Designing a minibinder against a Coriobacteriia nucleotidyl transferase domain protein

The target is a polymerase nucleotidyl transferase domain-containing protein from Coriobacteriia.

Target sequence: MDALTWAEDAALALEREFGDRLSFVGLQGSRARGEAREDSDIDLVVLLDGITADDLGRCRAVIQKMPRKELACGFVGSTRAIASWPRHELFQFAHDTRPVHGDLSSIIDARFVPDDALCAARIGASGIYHALCHTRVFGDDEQTILEPLFKQAFFVLQALQFARTGRYPETKRDLAKHLAGEEALILEVGRDWEAHRPAGVKGAEKLTDLLLRWSESVMASTSPSNPERERPSTLKPFEAPPTPQAHVRHPSFPG

Starting binder: SIEEKEERLERVKIELANVVKVKEELSGGGMGMQLYRTFQKHIRKLEREIARLTEEIEEERRS

Here is the predicted structure of the unmutated complex.
């Protein structure tokens, strides 16, 4: 199934259901990046003008009629909710969205500041660090969470690279071209988990130590109190892939 | 073999239970959208694998 075609069909069905209330449909995730497996989720973004529980039920009814509906996932919300979303989350959300219907830049303030990317990286690293420490001390076998944590590390590396260069590396392949040493290893483990899956406890501990050391270093280097944190560059304003509407107007931009 | 698929099925069920438990524990400490989605997608992947293995085992037993 071609995910873009799937998303276009979903957008048509949602447009029939909601009319002018359908503000935006987009595609995110590995399918939008061209990195998907056959069994990858289809991450759909749906933004409505206002949202109620009944509206969500109507969205569900539309999605349940789609082919491969078991793969459907993503984000459904109102334009007001996403416009007010925490900036460090919205930063990656916006850059990861391929538009299908409407124009995301007409809904959100696309002027992300350097701290948005540094904050995204620091928060992502803290989540990885805490998950490993907590699970190893208080939970069960942290080996079972290594795979998703290495996949999470991709988003941390992505934000760090944007902070360094002002350019958002959209894919794991593009990101890999810019990384060396420890960062390159971390990305590669996440890209091909089956090739790097540890055979036993000692191998798993080495991967745990790698993520602990790296995530701690990320938190230290991106801290607001660190005078050597990556110097802000003039970050490029968010620029969506080309829209089909040449007449889209941006009514206002804060700042 | 059926035996190999049953062993894999058991391992995946254990992995799923552990990942779900970690996700629930992290949610208590404030989980951002990206980490939540990463765990959610991994859980969904494991659930689909369980469904596939279950169907394959039942199909092989019918023959």
């Amino acid at each position: 199934m071609d995910a873009l075609t799937w998303a276009e069909d979903a957008a048509l069905a949602l447009e029939r259901e909601f009319g002018d209330r359908l503000s935006f449909v987009g595609l995110q995730g590995s399918r939008a990046r061209g990195e998907a497996r056959e069994d990858s989720d289809i991450d759909l973004v749906v933004l409505l003008d206002g949202i109620t529980a009944d509206d969500l039920g109507r969205c569900r009814a539309v999605i349940q009629k789609m082919p491969r509906k078991e793969l459907a996932c993503g984000f459904v919300g109102s334009t007001r909710a996403i416009a007010s979303w925490p900036r460090h989350e919205l930063f990656q959300f916006a850059h990861d969205t391929r538009p299908v219907h409407g124009d995301l830049s007409s809904i959100i303030d696309a002027r992300f500041v350097p701290d948005d990317a540094l904050c995204a990286a620091r928060i992502g690293a803290s989540g990885i660090y805490h998950a490993l420490c907590h699970t190893r001390v208080f939970g069960d076998d942290e080996q079972t969470i290594l795979e998703p944590l290495f996949k999470q590390a991709f988003f941390v590396l992505q934000a760090l690279q944007f902070a360094r260069t002002g350019r958002y590396p959209e894919t794991k392949r593009d990101l890999a071209k810019h990384l060396a040493g420890e960062e390159a290893l971390i990305l590669e483990v996440g890209r091909d988990w089956e090739a790097h899956r540890p055979a036993g406890v000692k191998g798993a501990e080495k991967l745990t130590d790698l993520l602990l050391r790296w995530s701690e270093s990320v938190m230290a280097s991106t801290s607001p109190s660190n005078p050597e944190r990556e110097r802000p560059s003039t970050l490029k304003p968010f620029e969506a892939p080309p829209t089909p509407q040449a007449h889209v107007r941006h009514p206002s931009f804060p700042g | 073999s059926i035996e190999e698929k049953e062993e894999r099925l058991e391992r995946v069920k254990i992995e799923l239970a552990n990942v779900v438990k970690v996700k629930e524990e992290l949610s208590g400490g404030g989980m951002g959208m990206q980490l939540y989605r990463t765990f959610q997608k991994h859980i969904r992947k494991l659930e689909r694998e369980i469904a596939r293995l279950t169907e394959e085992i039942e199909e092989e037993r019918r023959s």

All structures and binding outcomes here are computed predictions, not measurements.

Round 1. As a variant of the starting design, N18G/V22A/T38I is a stronger predicted binder. On the binder's second helix, Ile38 gives up threonine's hydrogen bond to target Gln152 but extends the packing from Pro148 and Gln152 to Lys151 and Phe155, a patch that plausibly suits a nonpolar side chain. On the first helix, Gly18 stays marginal and Ala22 loses target Thr135. The credit can't be divided, and all three replacements enter the template, the best design so far.

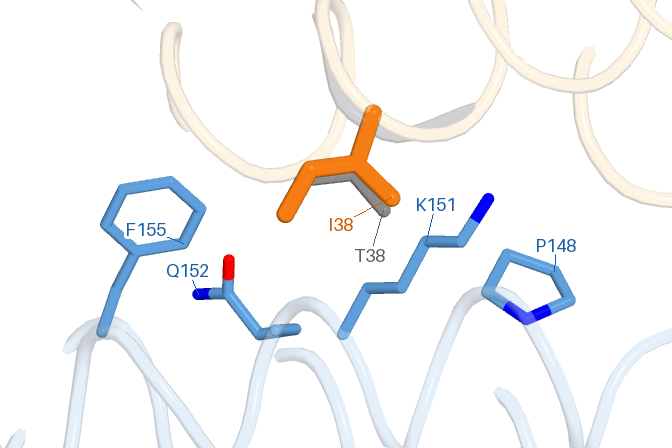
T38I beside target Pro148, Lys151, Gln152 and Phe155, with the old side chain gray, the new one orange and target residues blue. These views use one predicted model apiece and draw its polar contacts as dashes; the text follows the consensus of the predictions, so the two can differ.

Round 2. Consider Q34I/K41H/R44I, which greatly worsens modelled binding relative to the template. Binder Arg44 pairs with target Asp41 and hydrogen-bonds to the backbone from Glu70 to Ala72, whereas isoleucine only grazes Asp41. Binder His41 trades a salt bridge to target Asp43 for a hydrogen bond, and Ile34 keeps its contact with target Phe155. Removing positive charge beside an acidic patch is the likely problem.

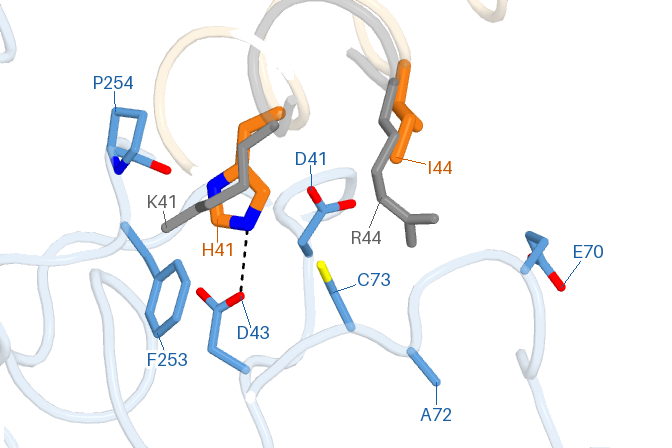
K41H and R44I with target Asp41, Asp43, Glu70 and Ala72.

Round 3. With G32S/L35E/R48S, predicted binding drops. Serine is too short to replace binder Arg48, which forms a salt bridge to target Asp41, bonds to the Asp39 and Glu70 backbone and rests on Leu71. Binder Glu35 also loses leucine's close fit against target Gly127 and Gln152, while Ser32 changes little. Either loss could account for the drop.

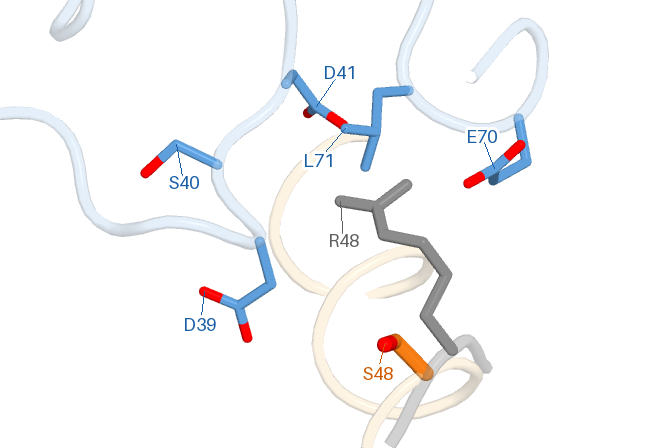
R48S with target Asp39, Asp41, Glu70 and Leu71.

Round 4. The E25Y/K45R change is predicted to hurt binding. Binder Tyr25 retains contact with target His134, reaches Gly139 and bonds to the Phe138 backbone, though binder Leu26 comes away from His134. Arg45, like the lysine before it, pairs with target Glu147 while sitting near the target's positive Arg37 and Lys151. These contacts don't clearly explain the decline.

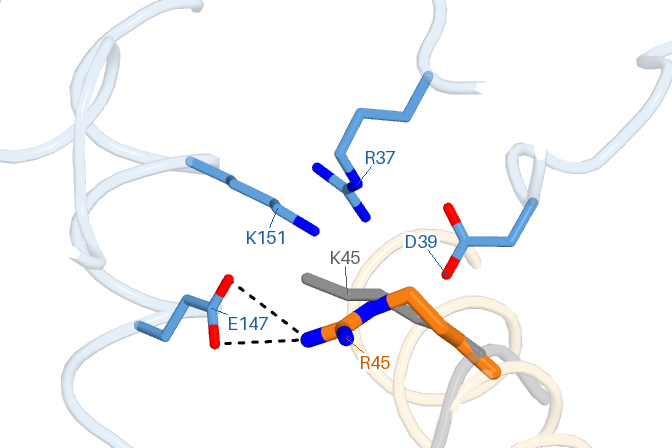
K45R with target Arg37, Asp39, Glu147 and Lys151.

Round 5. As a variant of the template, E25L/Q40A/K45E is a weaker predicted binder. Reversing the charge at binder position 45 creates salt bridges to target Arg37 and Lys151 but sacrifices the one to Glu147. Binder Leu25 only brushes target His134, and position 40 has no lasting contact either way. Binder Met33 also leaves target Phe75 and Trp85. The losses may outweigh the new charge pairs, and the template stays unchanged.

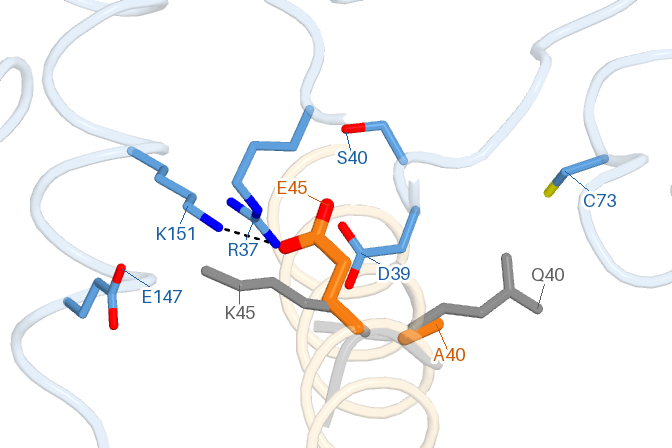
K45E and Q40A with target Arg37, Asp39, Cys73, Glu147 and Lys151.

Round 6. Consider E25K/G29Q/G32P, which improves modelled binding. Where the binder's glycines offered little, Gln29 hydrogen-bonds to target His130 and His134, and Pro32 sits against target Ile123 and Gly127. Proline may also stiffen the loop between the helices. Binder Lys25 bonds to the backbone of target Phe138, but so does Tyr25 in round 4, so that bond alone guarantees nothing. Elsewhere, binder Gln34 gains hydrogen bonds to target Gln92 and Gln152. All three replacements join the template.

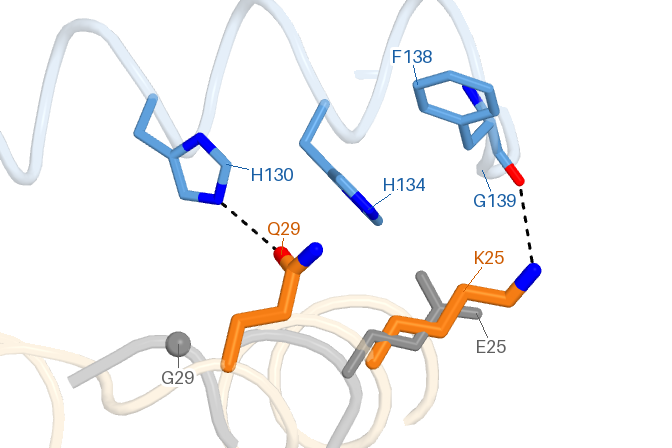
E25K and G29Q with target His130, His134, Phe138 and Gly139.

Round 7. With K21R/L35F/H42F, predicted binding drops sharply. Binder Arg21 keeps the salt bridge to target Asp140, Phe42 stays against target Glu147 and Pro148, and Phe35 adds target Ile128 and Ala131. Nothing there looks harmful, but binder Pro32 loses target Ile123 and binder Gln34 loses its new hydrogen bonds. One reading is that the bulkier side chains unseat their neighbors.

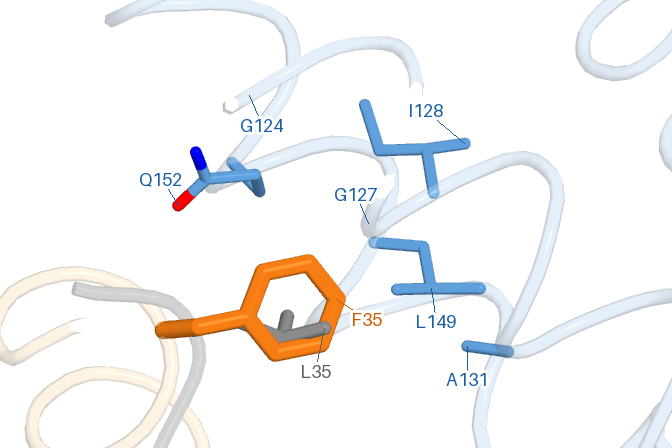
L35F with target Gly127, Ile128, Ala131, Leu149 and Gln152.

Round 8. The F39K/R44E/R48K change badly hurts predicted binding. The variant can't be placed reliably, so only the old contacts offer clues. Binder Phe39 lies on nonpolar target Ile145 and Pro148, an awkward place for a charge. Glutamate at binder position 44 would face the like charge of target Asp41, and lysine at 48 offers less hydrogen bonding than arginine. Any of these could contribute.

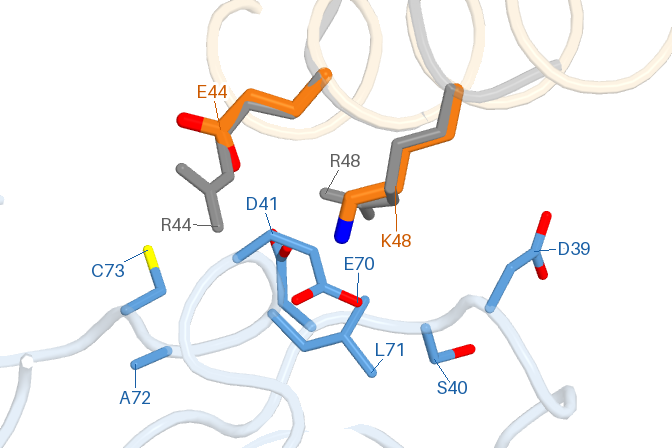
R48K and R44E, superimposed on the template's pose, with target Asp39, Asp41, Glu70, Leu71 and Ala72.

Round 9. As a variant of the template, R11F/L35I is a much weaker predicted binder. Binder Phe11 replaces a like-charge encounter with target Arg197 by packing, which looks harmless. Binder Ile35, however, loses target Leu149 and the backbone hydrogen bond to Gln152, and neighboring Gln34 again loses its hydrogen bonds. Isoleucine branches closer to the backbone than leucine and may fit poorly here, although its effect isn't isolated.

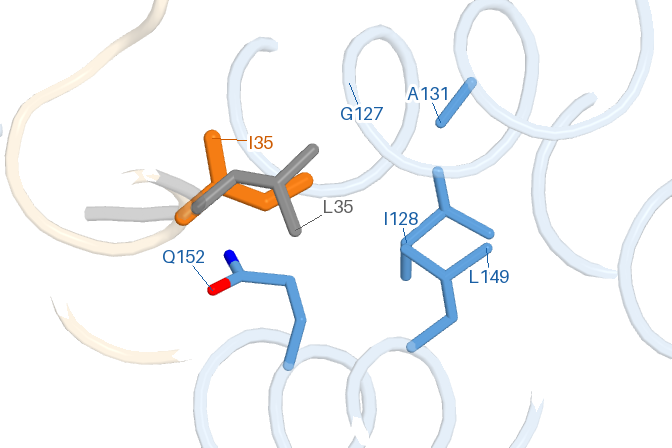
L35I with target Gly127, Leu149 and Gln152.

Round 10. Consider P32L/L35Y/F39W, which leaves modelled binding about where it was. Binder Leu32 shifts toward target His88, Glu89 and Ala120. Tyr35 leaves target Gly127 and Leu149, bonds to the Ala120 backbone and reaches Phe155 and Val156, while binder Trp39 covers Leu149 and bonds to Gln152. Large rings can apparently be accommodated here, perhaps because one fills the space another vacates. With no gain, the round 6 template stays.

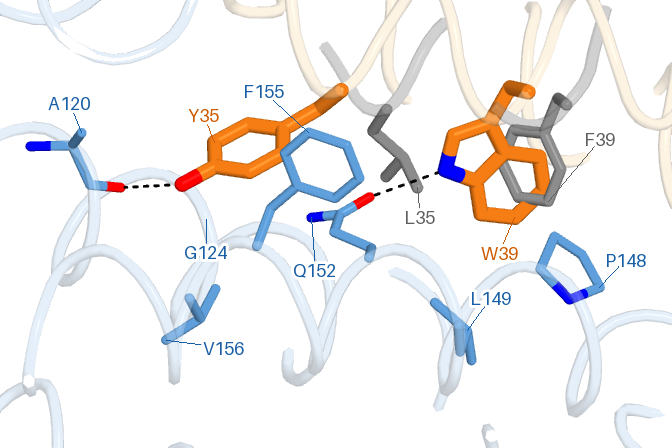
L35Y and F39W with target Ala120, Pro148, Leu149, Gln152 and Phe155.

Round 11. With E15R/L26F/R44K, predicted binding falls steeply. Binder Arg15 turns a salt bridge with target Arg197 into a meeting of like charges, and Phe26 exchanges target Ala131 and His134 for His130. Binder Lys44 keeps the bond to the target's Ala72 backbone but loses Asp41 and Glu70. That suggests charge alone can't stand in for arginine's reach and geometry, though all three replacements may share the blame.

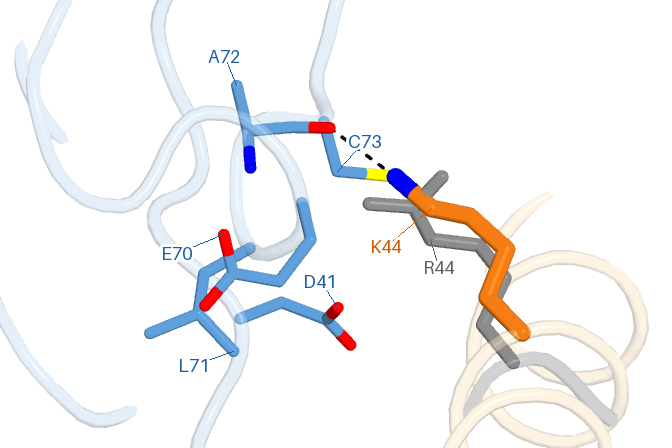
R44K with target Asp41, Glu70 and Ala72.

Round 12. The I38V/H42S change is predicted to hurt binding severely. Both binder side chains shrink, with Val38 losing target Lys151 and Ser42 losing target Glu147. Both still meet target Pro148, but contacts also slip at binder Val19, Gln29 and Gln34. The middle of the second helix seems to need enough bulk to seat the rest.

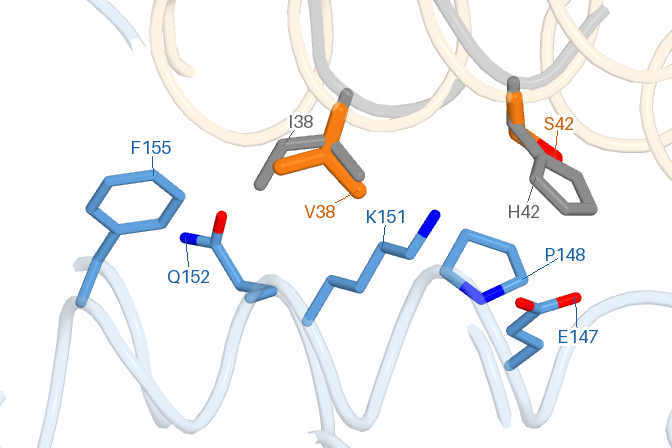
I38V and H42S with target Glu147, Pro148, Lys151, Gln152 and Phe155.

Round 13. As a variant of the template, R37K/I38K/R48G is a far weaker predicted binder. No dependable bound arrangement emerges. In the template, binder Arg37 pairs with target Asp43 and bonds to the target backbone, which lysine may not reproduce. The variant also puts a charge where binder Ile38 meets target Lys151 and Phe155, and removes the Arg48 side chain that holds target Asp41.

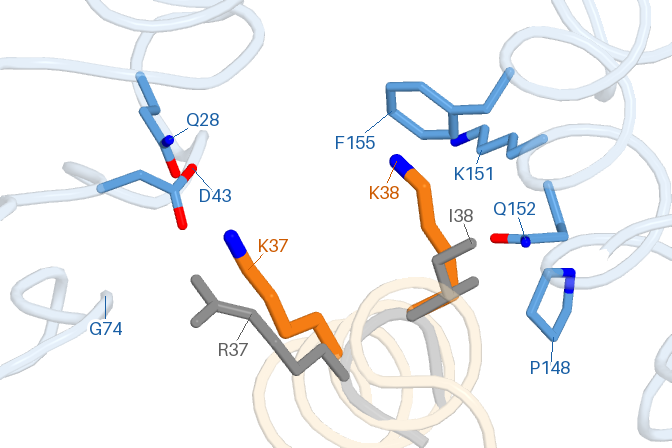
R37K and I38K with target Asp43, Gly74, Pro148, Lys151 and Phe155.

Round 14. Consider R11D/F39L, which worsens modelled binding. Binder Asp11 removes a like charge near target Arg197 but finds no partner, and binder Glu15 loses its salt bridge to that arginine. Binder Leu39 keeps target Pro148 without reaching Ile145, and Leu35 loses packing too. The smaller side chain probably underfills this nonpolar patch.

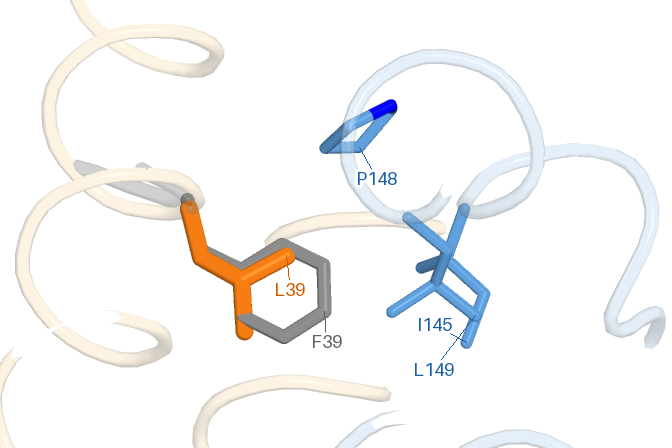
F39L with target Ile145, Pro148 and Leu149.

Round 15. With M33A/E49K, predicted binding rises. Binder Ala33 gives up methionine's contact with target Pro254 and just skims Glu89, while position 49 has no stable partner before or after, so direct contacts explain little. Elsewhere, binder Lys41 gains a salt bridge to target Asp41 and Arg48 a bond to the target's Glu70 backbone, although binder Lys45 loses Glu147. A more positive helix may suit the acidic patch. Both replacements are kept.

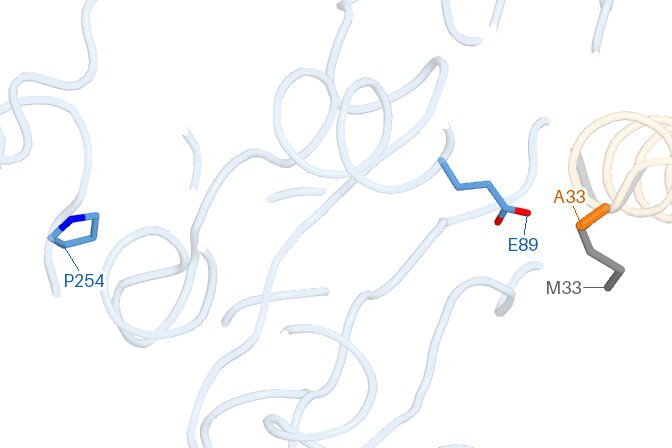
M33A with target Glu89 and Pro254.

The best design overall carries N18G, V22A, E25K, G29Q, G32P, M33A, T38I and E49K. It is predicted to bind far better than the start, with a confidently modelled interface.

Final binder: SIEEKEERLERVKIELAGVVKAKEKLSGQGMPAQLYRIFQKHIRKLERKIARLTEEIEEERRS

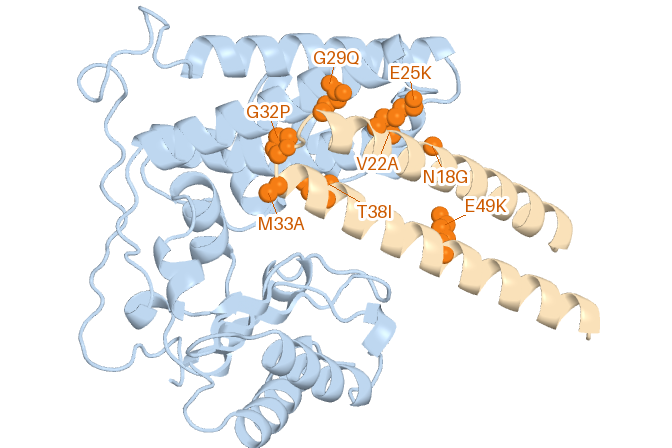
The final complex, with the target pale blue, the binder pale orange and side chains that differ from the start as orange spheres.

Since replacements always come in groups, preferences at single positions are inferences. The predictions favor positive charge facing target Asp39, Asp41 and Asp43, with lysine at binder position 41 and arginines at 44 and 48 that also reach the target backbone around Glu70. Against the target helix from Ile145 to Phe155, they favor the close packing of binder Leu35, Ile38, Phe39 and His42, with Gln34 supplying hydrogen bonds. Around the binder's turn, Gln29 and Pro32, introduced with Lys25, fare better than glycines. On the first helix, Glu15 and Lys21 complement target Arg197 and Asp140.

The predictions argue against replacing binder Arg44 or Arg48, even with lysine, putting charges at 35, 38 or 39, or shrinking 38, 39 or 42. Extra aromatic bulk at best breaks even, so the favored side chains are those that fill their own patch without disturbing the contacts next door.